The target is a gamma-glutamylcyclotransferase family protein from Nitrobacteraceae: MSELDCVFVYGTLMSGFDHPMSRRLAAGADLVGPASCRGRLYRVAHYPGLLHSDDAADVVHGELYRLRNVAELMAALDDYESIGPGFEPPTLYLREVVPVTLADGRVQQAWTYIYNRPVDEAKRIVSGKFLEK

The starting design is a 76-residue minibinder: NESDEDEAFSDLDLALSFIFRFLMRAAIRHLRAGDDEGMLAVIRAFRRLAERLGDPGYERDYEFVLDQIRRFLARQ

Co-folded model of the target and the binder:
Amino acid sequence: MSELDCVFVYGTLMSGFDHPMSRRLAAGADLVGPASCRGRLYRVAHYPGLLHSDDAADVVHGELYRLRNVAELMAALDDYESIGPGFEPPTLYLREVVPVTLADGRVQQAWTYIYNRPVDEAKRIVSGKFLEK
Amino acid sequence: NESDEDEAFSDLDLALSFIFRFLMRAAIRHLRAGDDEGMLAVIRAFRRLAERLGDPGYERDYEFVLDQIRRFLARQ
Repeated sequence: MSELDCVFVYGTLMSGFDHPMSRRLAAGADLVGPASCRGRLYRVAHYPGLLHSDDAADVVHGELYRLRNVAELMAALDDYESIGPGFEPPTLYLREVVPVTLADGRVQQAWTYIYNRPVDEAKRIVSGKFLEK
Repeated sequence: NESDEDEAFSDLDLALSFIFRFLMRAAIRHLRAGDDEGMLAVIRAFRRLAERLGDPGYERDYEFVLDQIRRFLARQ
């Protein structure tokens, strides 16, 4: 059955971070590789938020994962993003399907977490990269 | 060449993001379990940490948590 098993991450969940949820994702999923999606990235607090954009120049960079146990791992990710059972809409994030572009140009539909609260335009990360130095 | 607008996220930022997300989830868990004292203890810890840091983003996270609590109680 065509259950979507890909998730795009652009912040604290990316590979290489010493973060409990990043480690959980790495243990339960296969890193497909670097990926990008259309959108705008913002510093919200000590973490980023992704917003939709219709402007083709607005790109956010991250990583695509393929989950091995979709139900189990999506539930854990949803809980971490404050979407799971016990949270009432409107939630802090929304889980949505977006097209992501892989390094080789392939386009893959993937789940991602769209920030669902107001942002400060002065806090936009123009590069679209969580770790831009 | 340098722009302050694109500050890198530090190791401290990563730790704080986990801690605040953990506290948010813990408050809701206590609330749903009927543990009002546990929920209030977590909320006080969240508020104290947010105030010490002074970051407007964590103030907004605090307001989000309070709104979640209000909505849960309104549905009882």

The site is made largely of target loops. One part centers on R43, H46, Y47 and F130, with F17 and H19 nearby, and another runs from the acidic, helical D79–E81 through F87 and E88 to L92. The binder meets this surface with its N-terminal loop and its first and third helices. All structures here are computed, and each effect comes from comparing predicted interfaces, with nothing measured.

The first variant combines E5→P, G57→D and F64→Y, and its binding is predicted to be stronger. Binder position 5, in the N-terminal loop, has no stable contact as glutamate but rests against target K123 as proline. In helix 3, D57 packs on target A45, which glycine only grazes. Y64 gives up phenylalanine's contacts with target F87 and T91, keeps L92, reaches R117 and hydrogen bonds to the L92 backbone, a natural use for its added hydroxyl. Any of the edits could be responsible, and all three are carried forward.

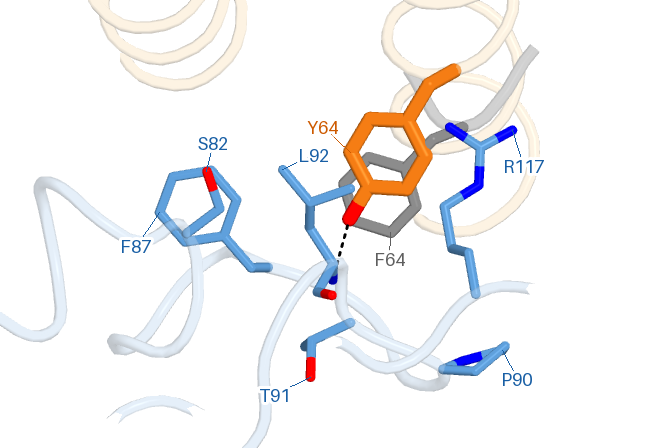
F64→Y near target F87, L92 and R117, with the old side chain gray, the new one orange and target residues blue. Here and below, any dashes link polar atoms that lie close in one sampled model; only those that persist from model to model count as bonds in the text.

Under Q68→R, predicted affinity falls sharply relative to the best design so far. Binder Q68, in helix 3, lies against target E88 and hydrogen bonds to its backbone. Arginine might seem a good partner for a glutamate, but the variant yields no reliable model of the complex. Perhaps the longer, charged side chain cannot fit where the neutral amide does.

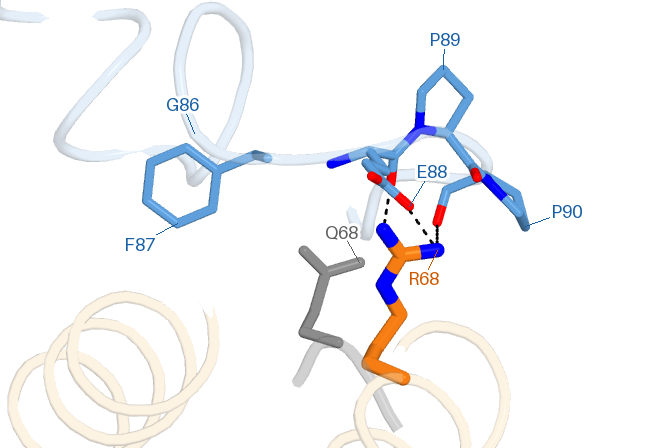
Q68→R beside target F87, E88 and P89.

The variant with A8→M, D11→S and D61→N looks like a much worse binder in the prediction. Before the edits, binder A8 nestles against target L131 and K133, D11 sits near the like-charged target E132, and D61 hydrogen bonds to target Y47. Removing a repulsion at position 11 sounds helpful, yet the complex cannot be modelled with confidence, and the three effects cannot be separated.

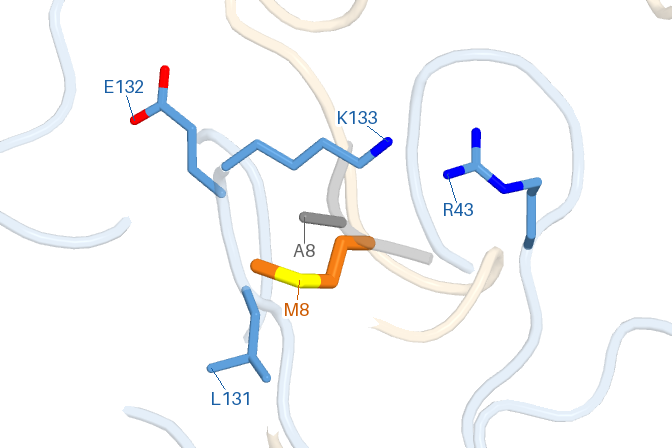
A8→M near target L131, E132 and K133.

Adding P5→W to the binder should make binding weaker. Tryptophan packs on target L131 in place of proline's partner, K123. Binder E7 loses its backbone hydrogen bond to target R43, and binder R71 loses its bonds to the backbone of target P89 and P90. The large ring may shift the loop and disturb how the rest of the binder sits.

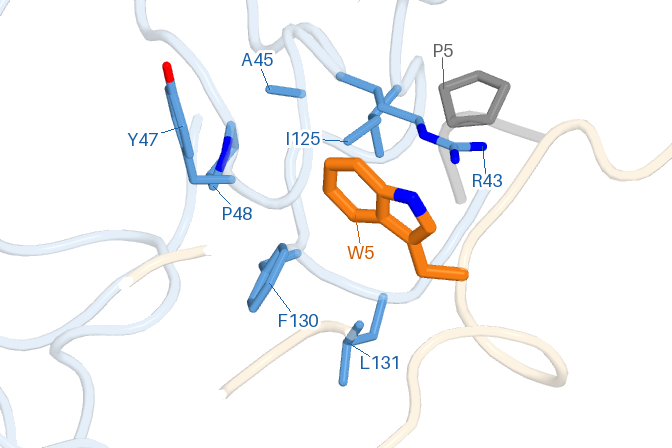
P5→W near target I125, F130 and L131, with the old binder laid onto the new pose.

Binding after L16→E, D61→Y and Q68→M is predicted to be far weaker. The edits put a charge where binder L16 packs on target H46, a bulky ring where D61 bonds to target Y47, and a nonpolar side chain where Q68 bonds to the target E88 backbone. Each could be costly, but no dependable pose emerges to show what goes wrong.

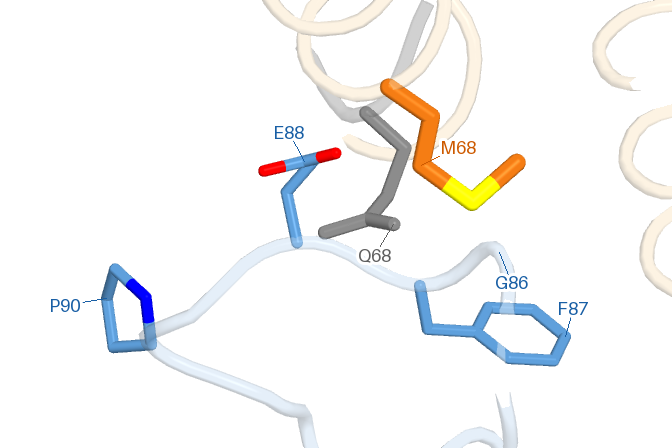
Q68→M near target F87, E88 and P90, with the variant laid onto the earlier design's pose.

Under F18→Y, R21→M and D57→Q, computed affinity drops steeply. Binder F18 normally lies on target H19 and P20, and D57 on target A45. Binder R21, in helix 1, forms a salt bridge with target E81 and a hydrogen bond to the Y80 backbone, neither of which a methionine side chain can supply. That loss is a plausible cause, though the variant's placement is uncertain and the edit is not tested alone.

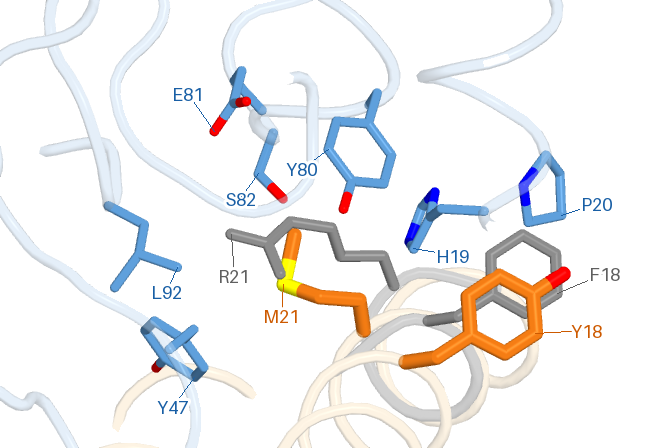
R21→M and F18→Y, with target H19, P20, Y80 and E81.

The Q68→E variant is predicted to be a worse binder than the best design so far. Glutamate has nearly the shape of glutamine, but it cannot donate a hydrogen bond, and it brings negative charge toward target E88. It only brushes E88 and P90, and binder Y64 also loses its bond to the target L92 backbone. Together with the arginine and methionine variants, this suggests that position 68 needs a neutral donor of about glutamine's length.

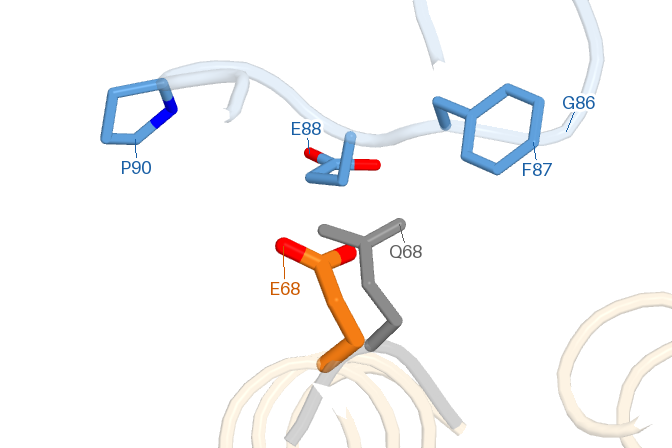
Q68→E beside target E88 and P90.

Adding F20→V should weaken binding. From helix 1, binder F20 reaches both Y47 and L92 on the target, whereas valine keeps no lasting contact with either. Binder R71 also lets go of the target backbone at P89 and P90. The short side chain probably leaves empty a hydrophobic space that the phenyl ring fills.

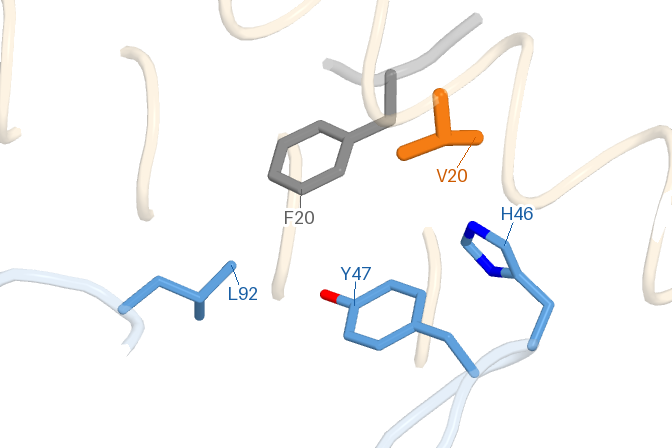
F20→V facing target H46, Y47 and L92.

Binding after F9→L, F18→L and F20→L is expected to be much weaker. Binder F9 sits among target R43, H46, Y47, P48, I125 and F130, while F18 covers target H19 and P20, and F20 spans target Y47 and L92. With leucine at all three, the model finds no convincing arrangement. Hydrophobicity alone seems insufficient without the broad, flat rings, although which ring matters most remains open.

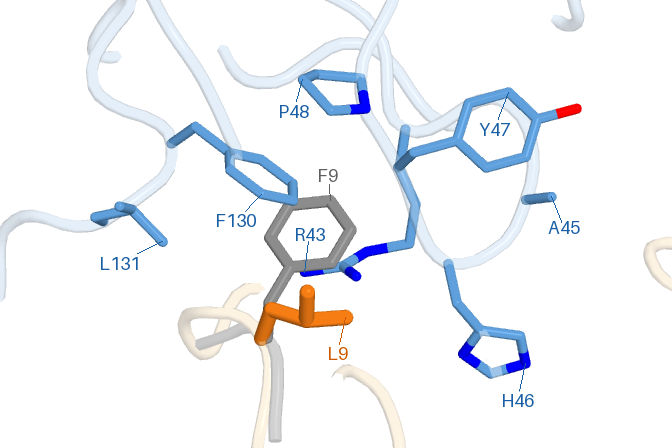
F9→L among target R43, H46, Y47, P48 and F130.

Under P5→E, F20→W and R25→Y, predicted affinity goes down. Binder position 5 loses its contact with target K123. W20, despite its size, merely skims target H46 and Y47 and no longer packs on L92. Y25 lies against target D79 and F87 but cannot keep arginine's salt bridge to D79. Each edit gives something up, so the blame cannot be assigned to one.

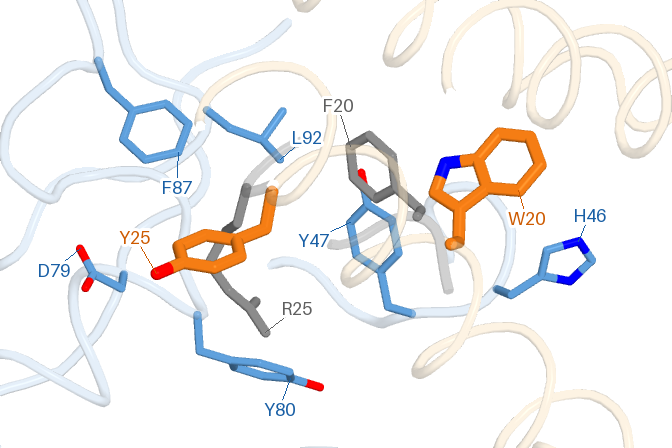
R25→Y and F20→W, with target Y47, D79, F87 and L92.

In the prediction, the F18→W variant looks like a better binder. Tryptophan keeps phenylalanine's contacts with target H19 and P20 and extends to Y80, while binder M24 picks up a contact with target S82. This part of the site appears to have room for a larger aromatic face. The earlier tyrosine and leucine at position 18 came with other edits, so they say little against or for that reading. W18 is carried forward.

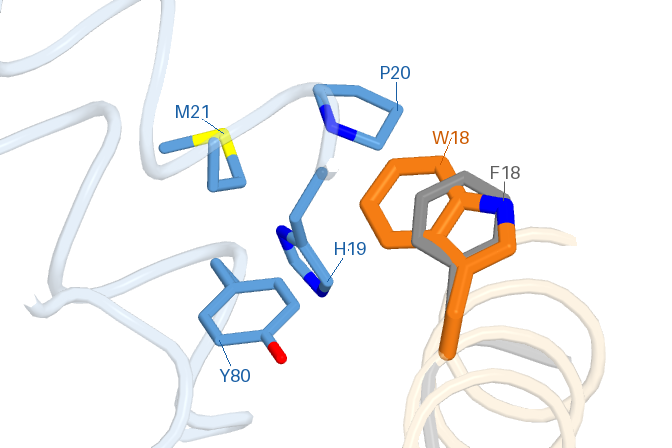
F18→W beside target H19, P20 and Y80.

Adding F9→W, D55→Y and F72→H should make binding far weaker. W9 keeps most of phenylalanine's partners, exchanging target I125 for L131. Y55 packs on target H46 but lacks the hydrogen bond that the loop aspartate makes to it, and position 72 hardly meets target E88 with either side chain. Binder F20 also comes away from target Y47 and L92, and D13 stops packing on H46. The region around H46 and Y47 seems disturbed, though by which edit is unclear.

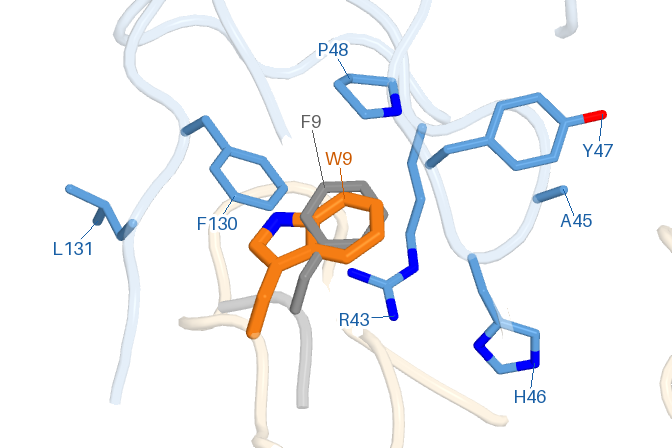
F9→W among target R43, H46, Y47, F130 and L131.

Binding after M24→L is predicted to be stronger. In helix 1, methionine touches target S82 and F87, and leucine keeps only F87. Binder Q68 also stops packing on F87, so the contacts do not explain the gain. Leucine is less flexible and may cost less to hold against the ring, but that is conjecture. L24 is carried forward.

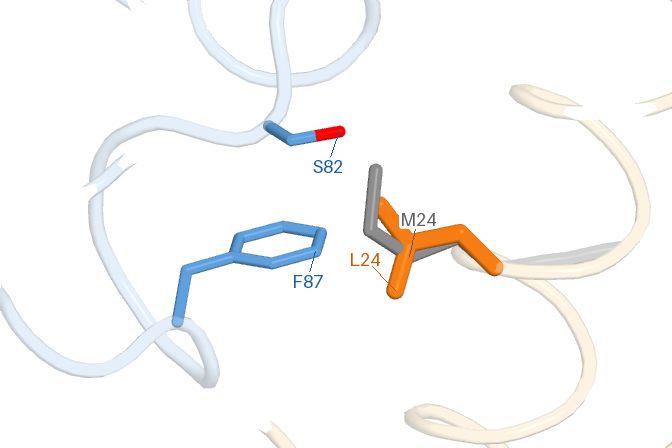
M24→L beside target S82 and F87.

Under D55→P, modelled affinity falls a long way. The binder's loop aspartate hydrogen bonds to target H46, while proline makes no consistent contact, and a new bond from binder R21 to target Y93 does not compensate. The tyrosine variant lacks the H46 bond too, which suggests that it matters. Proline may also strain the loop leading into helix 3.

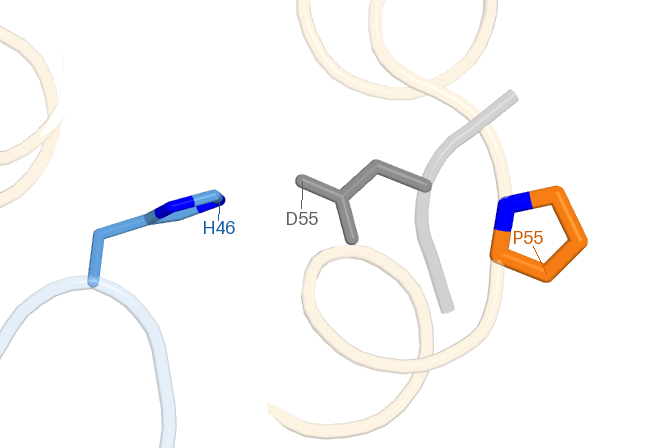
D55→P near target H46.

The variant with E7→R, A8→P and L14→I is predicted to be a better binder than the best design so far. Binder R7 keeps the backbone hydrogen bond to target R43 and now packs against it, despite their like charges. P8 makes only glancing contact, losing alanine's packing on target L131, but may stiffen the loop. In helix 1, I14 touches target T12, F17 and F130, where leucine by this stage touches only F17, and binder W18 gains T12 and F17 as well. Fuller packing on this patch could explain the result, though no edit is isolated. All three are carried forward.

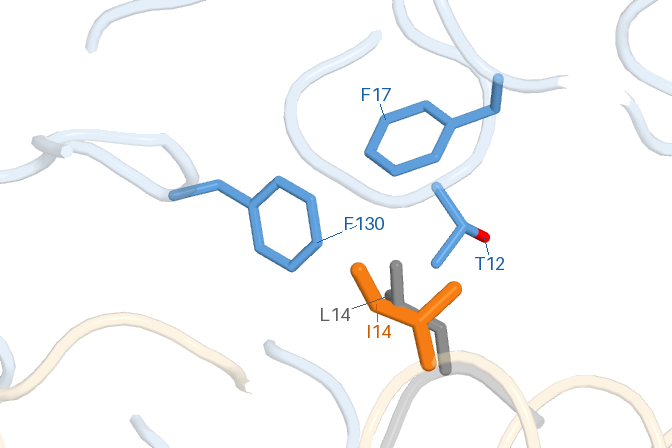
L14→I against target T12, F17 and F130.

Adding E63→R should make little or no difference to binding. Binder position 63 lies in helix 3, but neither side chain has a persistent contact with the target. Even a reversal of charge seems to go unnoticed there, and E63 stays.

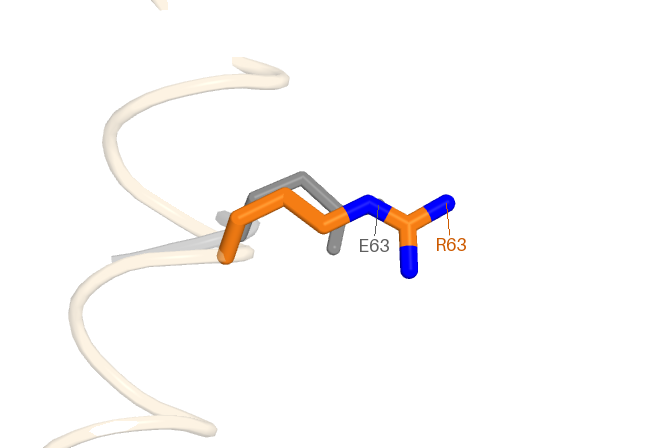
E63→R, with no target residue close enough to be drawn.

Binding after P8→R, I14→V and L16→I is predicted to be far weaker. Binder R8 gains a salt bridge with target E132, and I16 packs on target H46 as leucine does. The smaller V14, however, keeps only target F17, losing T12 and F130, and binder W18 slips off F17. Binder R60 also comes close to the like-charged target R117. Thinner packing or a looser loop may outweigh the new salt bridge, but the causes cannot be told apart.

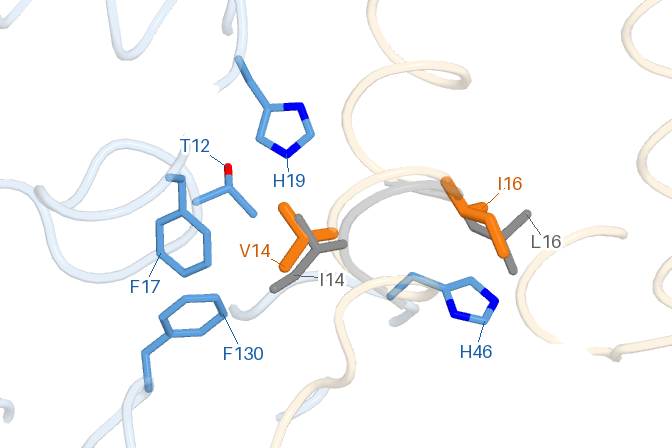
I14→V and L16→I, with target T12, F17, H46 and F130.

The best design overall carries E5→P, E7→R, A8→P, L14→I, F18→W, M24→L, G57→D and F64→Y. Its interface is modelled with confidence, and it is predicted to bind far better than the starting design: NESDPDRPFSDLDIALSWIFRFLLRAAIRHLRAGDDEGMLAVIRAFRRLAERLGDPDYERDYEYVLDQIRRFLARQ

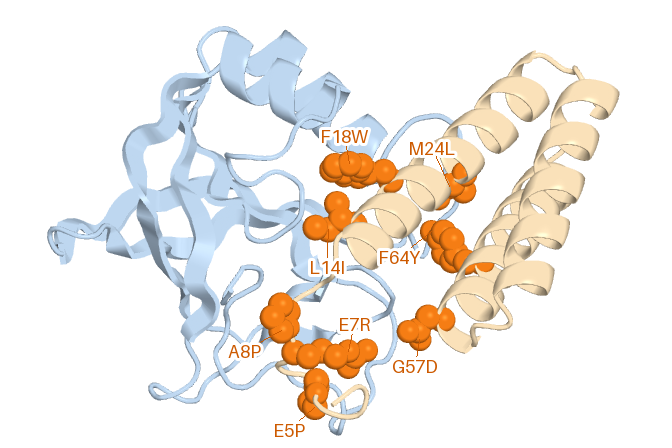
The final complex, with the target pale blue, the binder pale orange and side chains that differ from the start as orange spheres.

For this target, the predictions favor hydrophobic side chains sized to each patch. On the binder, that means tryptophan at 18 against target T12, F17 and H19, phenylalanine at 20 across target Y47 and L92, and leucine at 24 on target F87. Phenylalanine at 9, isoleucine at 14, tyrosine at 64 and the loop prolines at 5 and 8 also belong to the favored design, though the support for them comes mostly from combined edits.

Around this packing, the predictions favor well-matched polar groups, most clearly binder D55 bonding to target H46 and the neutral Q68 bonding to the target E88 backbone. With less direct evidence, they also favor keeping binder D13 at target R43 and H46, D61 at target Y47, and R21, R25 and R75 opposite the target's acidic E81, D79 and E88. They weigh against a charge of either sign at binder position 68, a small side chain at 20, proline at 55, tryptophan at 5, and replacing the interface aromatics wholesale with leucine.